Substitutions in an antibody Fv against a Spirosoma IS200/IS605 family transposase

Target sequence: MSVVRIWLHIVWSTKNREPFFETAVQRKLVFEHIRAYGHSKDINVDFVNGHIDHVHVLLALRATETVADVVKLLKGESSHWLKQQGIVPAYFAWQSDYFAVSVSESVVNRVRDYMKNQETHHLAKSFAEEYDDFVNRINKA

Starting Fv, with heavy chain (HC) and light chain (LC) each numbered sequentially: VH: QVQLQESGAELVRPGASVKLSCKASGYTSTSFAMNWVKQRPGQGLEWIGNINPENGETNYNQKFKDKATLTVDKSSNTAYIQLSSPTSEDSAVYYCTRMLPDIDYWGQGTTLTVSA VL: DIQLTQSPALMSASPGEKVTMTCSASSSVALLYWYQQKPRSSPKPWIYLTDDLASGVPARFSGSGSGTSYSLTISSMEAEDAATYYCQQIITIDKTFGGGTKLELK

All structures and binding effects here were computed rather than measured.

Step 1. HC Leu100 to Ser and Asp102 to Tyr (CDR-H3) accompanied LC Leu49 to Val (CDR-L2) and Ile90 to Asn (CDR-L3). The originals, in order, grazed target Gly86 and packed against Val25, Val25/Lys28/Leu29, and Leu29. The predicted effect on binding was strongly unfavorable. No reliable pose emerged, leaving the cause unresolved, and the starting design remained the incumbent.

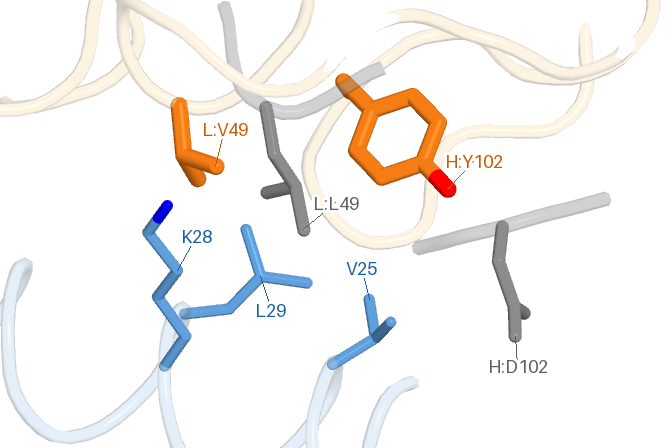
LC Leu49 to Val and HC Asp102 to Tyr, with old side chains gray, new ones orange, and target Val25, Lys28 and Leu29 blue. Only one of the repeated predictions is pictured each time, with dashes for its possible hydrogen bonds; the text goes by what most predictions agree on, which may be fewer bonds.

Step 2. CDR-H2 received HC Asn50 to Arg and Glu54 to Asp. Asn50 had hydrogen-bonded to the target Gln84 backbone, and Glu54 had rested against target Ala90. What followed was a predicted impairment of binding. The complex could not be placed confidently, though arginine may have been too long to preserve that bond.

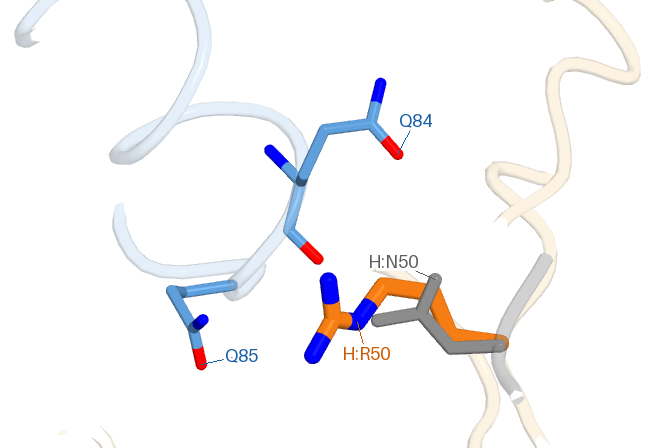
HC Asn50 to Arg beside target Gln84 and Gln85.

Step 3. HC Ser31 to Asp (CDR-H1) joined LC Leu31 to Tyr (CDR-L1), Leu49 to Lys and Ile93 to Arg (CDR-L3). Ser31 had touched target Pro89, both leucines had covered target Lys28 and Leu29, and Ile93 had brushed target His80, Trp81 and Gln85. The modelled complex showed severely impaired binding. Its pose was uncertain, but a new lysine near target Lys28 could have been repulsive.

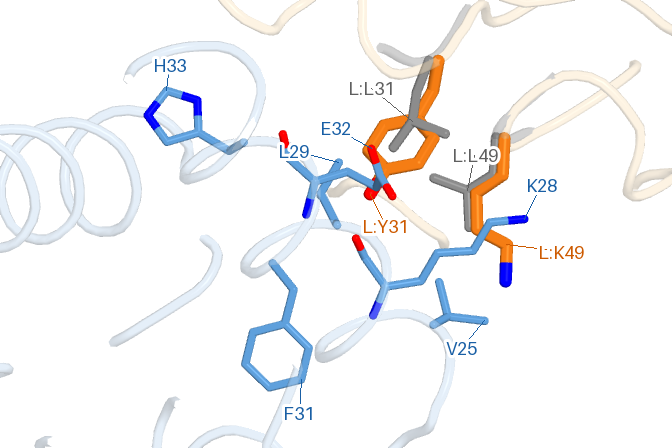
LC Leu31 to Tyr and Leu49 to Lys, overlaid on the earlier pose near target Val25, Lys28, Leu29 and Glu32.

Step 4. HC Asp102 to Lys was paired with LC Leu31 to Gly. Asp102 had contacted target Val25, and Leu31 had lain against target Lys28, Leu29 and Glu32. The computed binding verdict was very unfavorable. Without a dependable pose, the charge reversal and the deleted side chain both remained suspects.

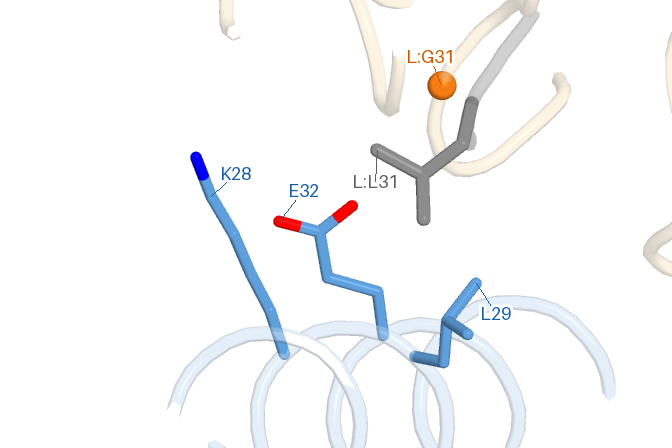
LC Leu31 to Gly near target Lys28, Leu29 and Glu32.

Step 5. LC Ile90 to Leu altered a residue that packed against target Leu29. My read of the prediction was probably no real difference in affinity. Leu90 only skimmed target Trp81 and Gln85, while gains and losses elsewhere seemingly balanced. The incumbent stayed.

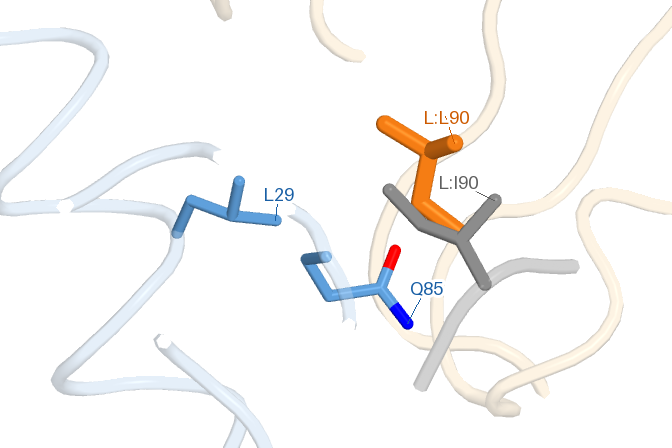
LC Ile90 to Leu with target Leu29 and Gln85.

Step 6. LC Ile91 to Met changed a CDR-L3 residue that packed against target His33 and Ala36 and hydrogen-bonded through its backbone to target His33 and Trp81. The computed call on binding was strongly favorable. Met91 kept both bonds and packed against target Ala36 and Tyr37, while LC Leu31 gained target His33 and Trp81. The longer, unbranched side chain probably reached farther along this helix. The variant became the incumbent.

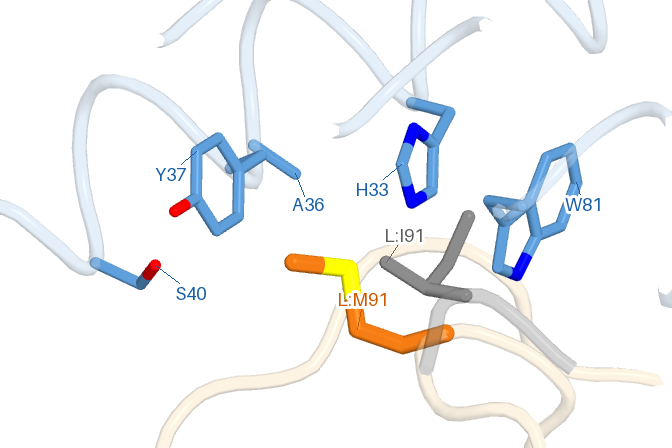
LC Ile91 to Met among target His33, Ala36, Tyr37 and Trp81.

Step 7. HC Ala33 to Leu enlarged a CDR-H1 residue that lightly touched target Gln84, Gln85 and Gly86. Predicted binding was impaired. Leu33 packed against both glutamines, but HC Asn50 and Glu57 lost their hydrogen bonds to target Gln84. The added bulk likely crowded a polar site.

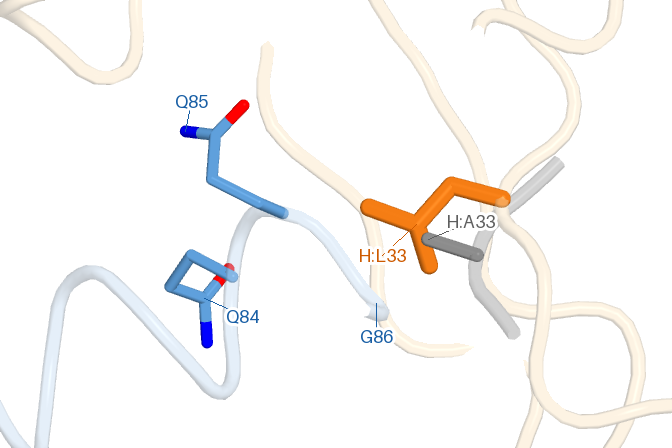
HC Ala33 to Leu facing target Gln84, Gln85 and Gly86.

Step 8. HC Asn50 to Gly came with LC Leu31 to Thr. Asn50 had bonded to the target Gln84 backbone, and Leu31 had spanned target Leu29, Glu32, His33 and Trp81. The complex showed weaker predicted binding. Gly50 made no lasting contact and Thr31 scarcely reached target Leu29, so either shortening could have been responsible.

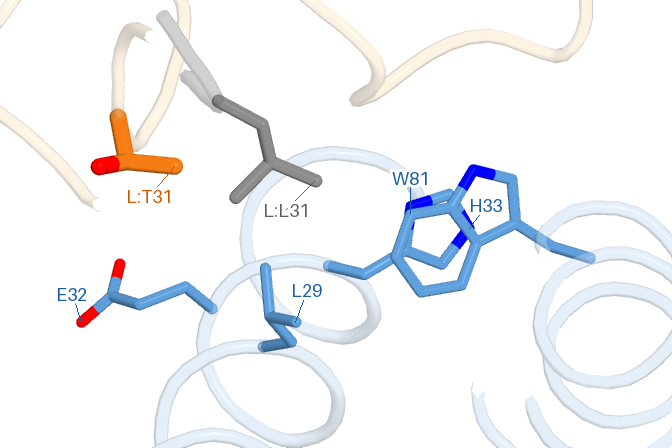
LC Leu31 to Thr near target Leu29, Glu32, His33 and Trp81.

Step 9. HC Glu54 to Tyr was combined with HC Pro101 to Gly (CDR-H3). Glu54 had grazed target Ala90, and Pro101 had packed against target Val25, Gln26 and Leu29. The modelled binding verdict was favorable. Tyr54 lay against target Ala90 and Tyr91, and backbone-to-backbone hydrogen bonds linked Gly101 to target Gly86 and HC Ser31 to target Ala90. Glycine, which has the amide hydrogen proline lacks, may have helped the loops meet, as may the new ring. Both substitutions entered the incumbent.

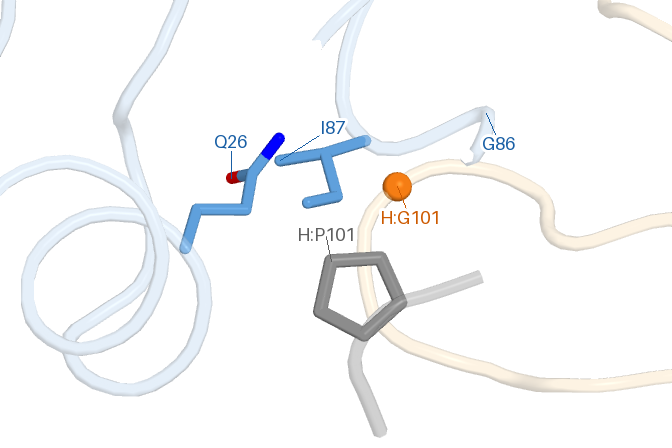
HC Pro101 to Gly near target Gln26, Gly86 and Ile87, with the old binder overlaid on the new pose.

Step 10. HC Asp102 to Ser replaced a residue that now hydrogen-bonded to target Thr23 and packed against Thr23 and Val25. I read the prediction as a probable loss in affinity. Ser102 retained only target Val25, presumably lacking the carboxylate's reach toward Thr23.

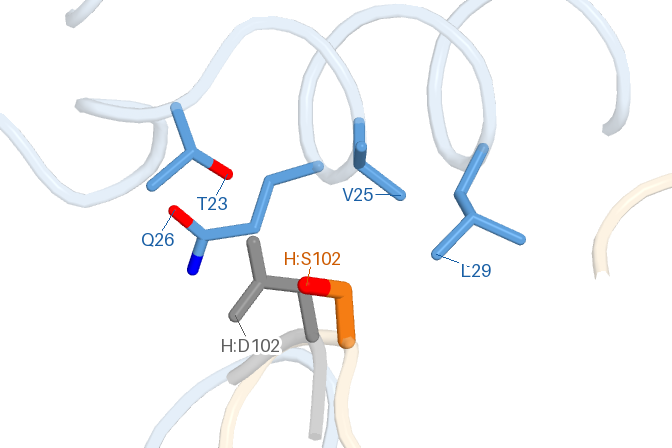
HC Asp102 to Ser beside target Thr23 and Val25.

Step 11. HC Asn35 to Ile (CDR-H1), Pro53 to Thr (CDR-H2) and Tyr54 to Ser accompanied LC Leu31 to Tyr. Asn35 had no persistent contact, Pro53 and Tyr54 had covered target Ala90, and Leu31 had met target Glu32, His33 and Trp81. The predicted effect on binding was strongly unfavorable. Ile35 and Thr53 held no contacts, Ser54 only brushed target Ala90, and LC Tyr31 traded target His33 and Trp81 for Leu29. Packing losses on both chains plausibly added up.

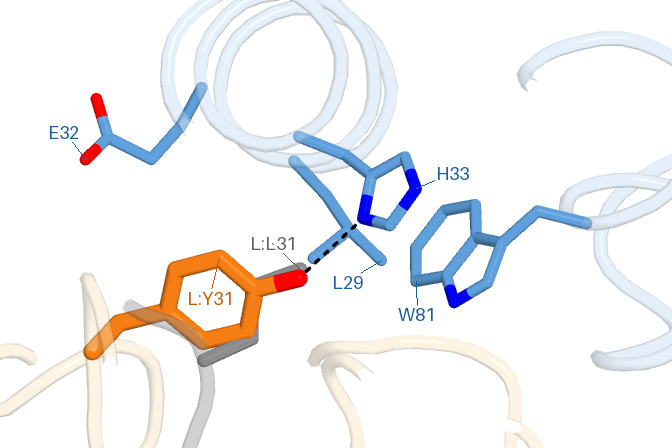
LC Leu31 to Tyr with target Leu29, Glu32, His33 and Trp81.

Step 12. HC Phe32 to Leu (CDR-H1), Ala33 to Leu and Asp102 to Trp joined LC Lys95 to Arg (CDR-L3). Phe32 had packed against target Gly86, Val88 and Pro89, and Ala33 against target Gln84. Asp102 and Lys95 had hydrogen-bonded to target Thr23 and Gln85, respectively. A large predicted impairment of binding followed. No trustworthy pose was available, although Leu33 had already been unfavorable alone.

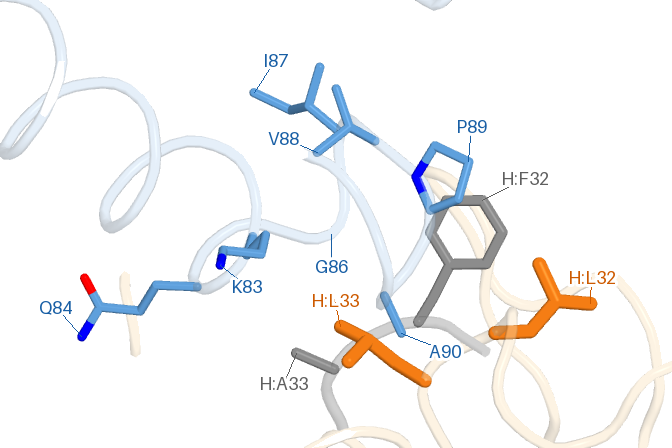
HC Ala33 to Leu and Phe32 to Leu along target Gln84, Gly86, Val88 and Pro89.

Step 13. LC Tyr33 to Pro changed a CDR-L1 residue that only grazed target Leu29. The modelled complex showed much weaker binding. Pro33 had no stable contact, and the pose shifted, costing HC Ser31 its bond to target Ala90 and HC Phe32 its packing against target Val88 and Pro89. Proline may have distorted a position that supported the binding loops.

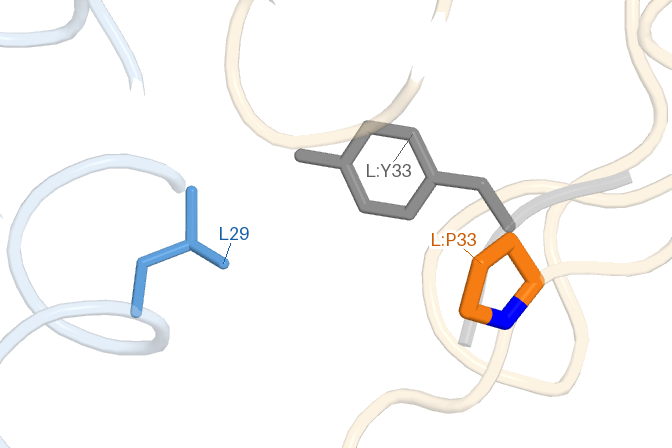
LC Tyr33 to Pro near target Leu29.

Step 14. HC Gly101 to Trp came with LC Ala30 to Thr (CDR-L1), Leu49 to Tyr and Asp52 to Tyr (CDR-L2). Gly101 had bonded to target Gly86, Ala30 had skimmed target Glu32 and Ala36, Leu49 had covered target Lys28 and Leu29, and Asp52 had formed a salt bridge with that lysine. The computed binding verdict was very unfavorable. Trp101 packed against target Thr23, Val25, Gln26 and Ile87 but lost the backbone bond. Thr30 changed little, both tyrosines left target Lys28, and LC Met91 lost target Ala36 and Tyr37. Collectively, the rings may have unseated the binder.

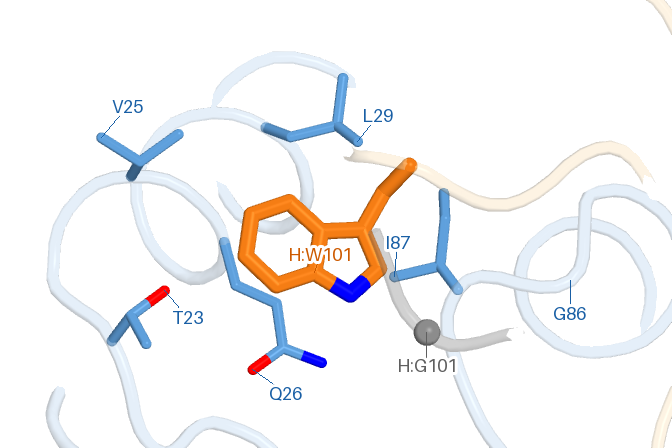
HC Gly101 to Trp near target Thr23, Val25, Gln26 and Ile87, with the old binder overlaid on the new pose.

Step 15. HC Gly101 to Phe was tried alone, at the residue backbone-bonded to target Gly86. The prediction read as a probable large loss in affinity. Phe101 packed against target Leu29 and Ile87, but the bond vanished and LC Leu31 lost target His33. A large ring likely prevented close approach here.

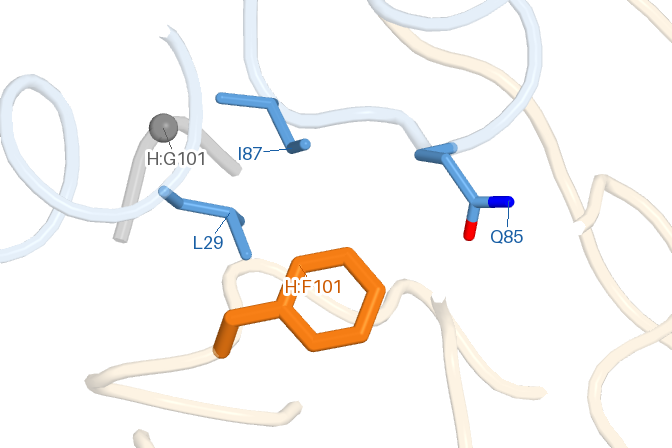
HC Gly101 to Phe near target Leu29 and Ile87, with the old binder overlaid on the new pose.

Step 16. HC Ser31 to Tyr and Phe32 to Tyr joined HC Asn52 to Leu and Glu57 to Asp (both CDR-H2). Ser31 had backbone-bonded to target Ala90, Phe32 had covered target Gly86, Val88 and Pro89, Asn52 had brushed target Gln84 and Ala90, and Glu57 no longer held a contact. The computed call on binding was favorable. Tyr31 kept the bond and added target Pro89 and Tyr91, while Tyr32 retained target Val88 and Pro89. Leu52 packed against target Ala90, and Asp57 hydrogen-bonded to target Gln84. Fuller coverage of this nonpolar loop probably helped, though no substitution was isolated. All four entered the incumbent.

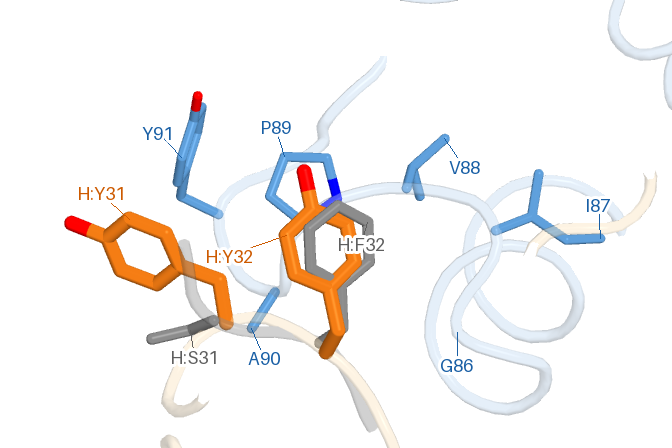
HC Phe32 to Tyr and Ser31 to Tyr along target Val88, Pro89, Ala90 and Tyr91.

Step 17. HC Gly101 to Asn accompanied LC Leu31 to Asn, Leu49 to Met and Asp51 to Asn (CDR-L2). Gly101 now only grazed target Val25, Leu29 and Ile87. The leucines had covered the target helix from Val25 to His33, and Asp51 had formed a salt bridge with target Lys28. No net effect on binding was predicted. The bridge disappeared, but Asn31 hydrogen-bonded to target Glu32, Met49 packed against target Lys28, Leu29 and Glu32, and Asn101 met target Leu29, perhaps compensating. The incumbent stayed.

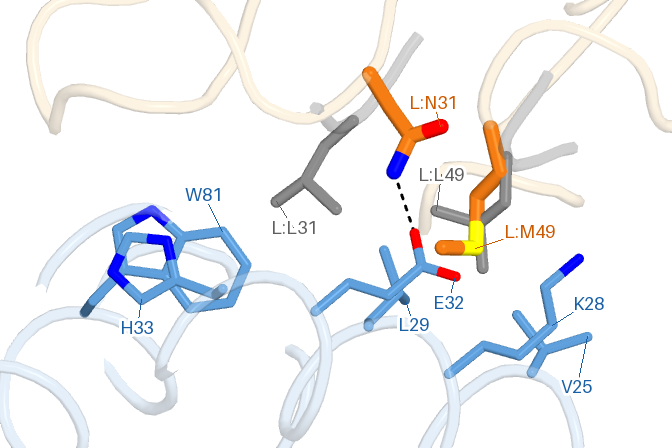
LC Leu49 to Met and Leu31 to Asn near target Lys28, Leu29, Glu32 and His33.

The best design came from step 16 and carried the substitutions of steps 6, 9 and 16. Its modelled interface was confident, and its predicted binding was far better than the start's.

Final sequence: VH: QVQLQESGAELVRPGASVKLSCKASGYTSTYYAMNWVKQRPGQGLEWIGNILPYNGDTNYNQKFKDKATLTVDKSSNTAYIQLSSPTSEDSAVYYCTRMLGDIDYWGQGTTLTVSA VL: DIQLTQSPALMSASPGEKVTMTCSASSSVALLYWYQQKPRSSPKPWIYLTDDLASGVPARFSGSGSGTSYSLTISSMEAEDAATYYCQQIMTIDKTFGGGTKLELK

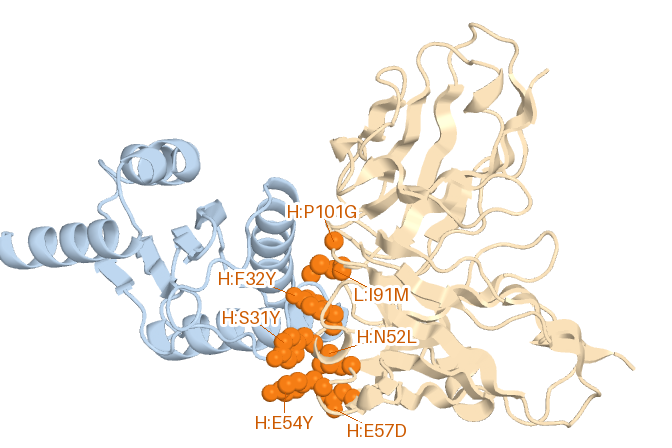
The final complex, with the target pale blue, the binder pale orange, and side chains differing from the start as orange spheres.

On the target's helical face, the predictions favored a long, flexible hydrophobic side chain at LC 91, against target Ala36 and Tyr37. Leucines at LC 31 and 49 covered target Leu29, and aspartates at LC 51 and 52 paired with target Lys28, although one combined replacement at LC 31, 49 and 51 was tolerated. Along target Val88 to Tyr91, the predictions favored, as a group, tyrosines at HC 31, 32 and 54 and leucine at HC 52. The target's polar groups were served by hydrogen-bonding partners: HC Asn50, Asp57 and Asn59 for Gln84, LC Lys95 and the CDR-L3 backbone for Gln85, and HC Asp102 for Thr23. The predictions favored keeping HC 33 and 101 small, and avoiding leucine at HC 33, large rings at HC 101, serine at HC 102 and proline at LC 33.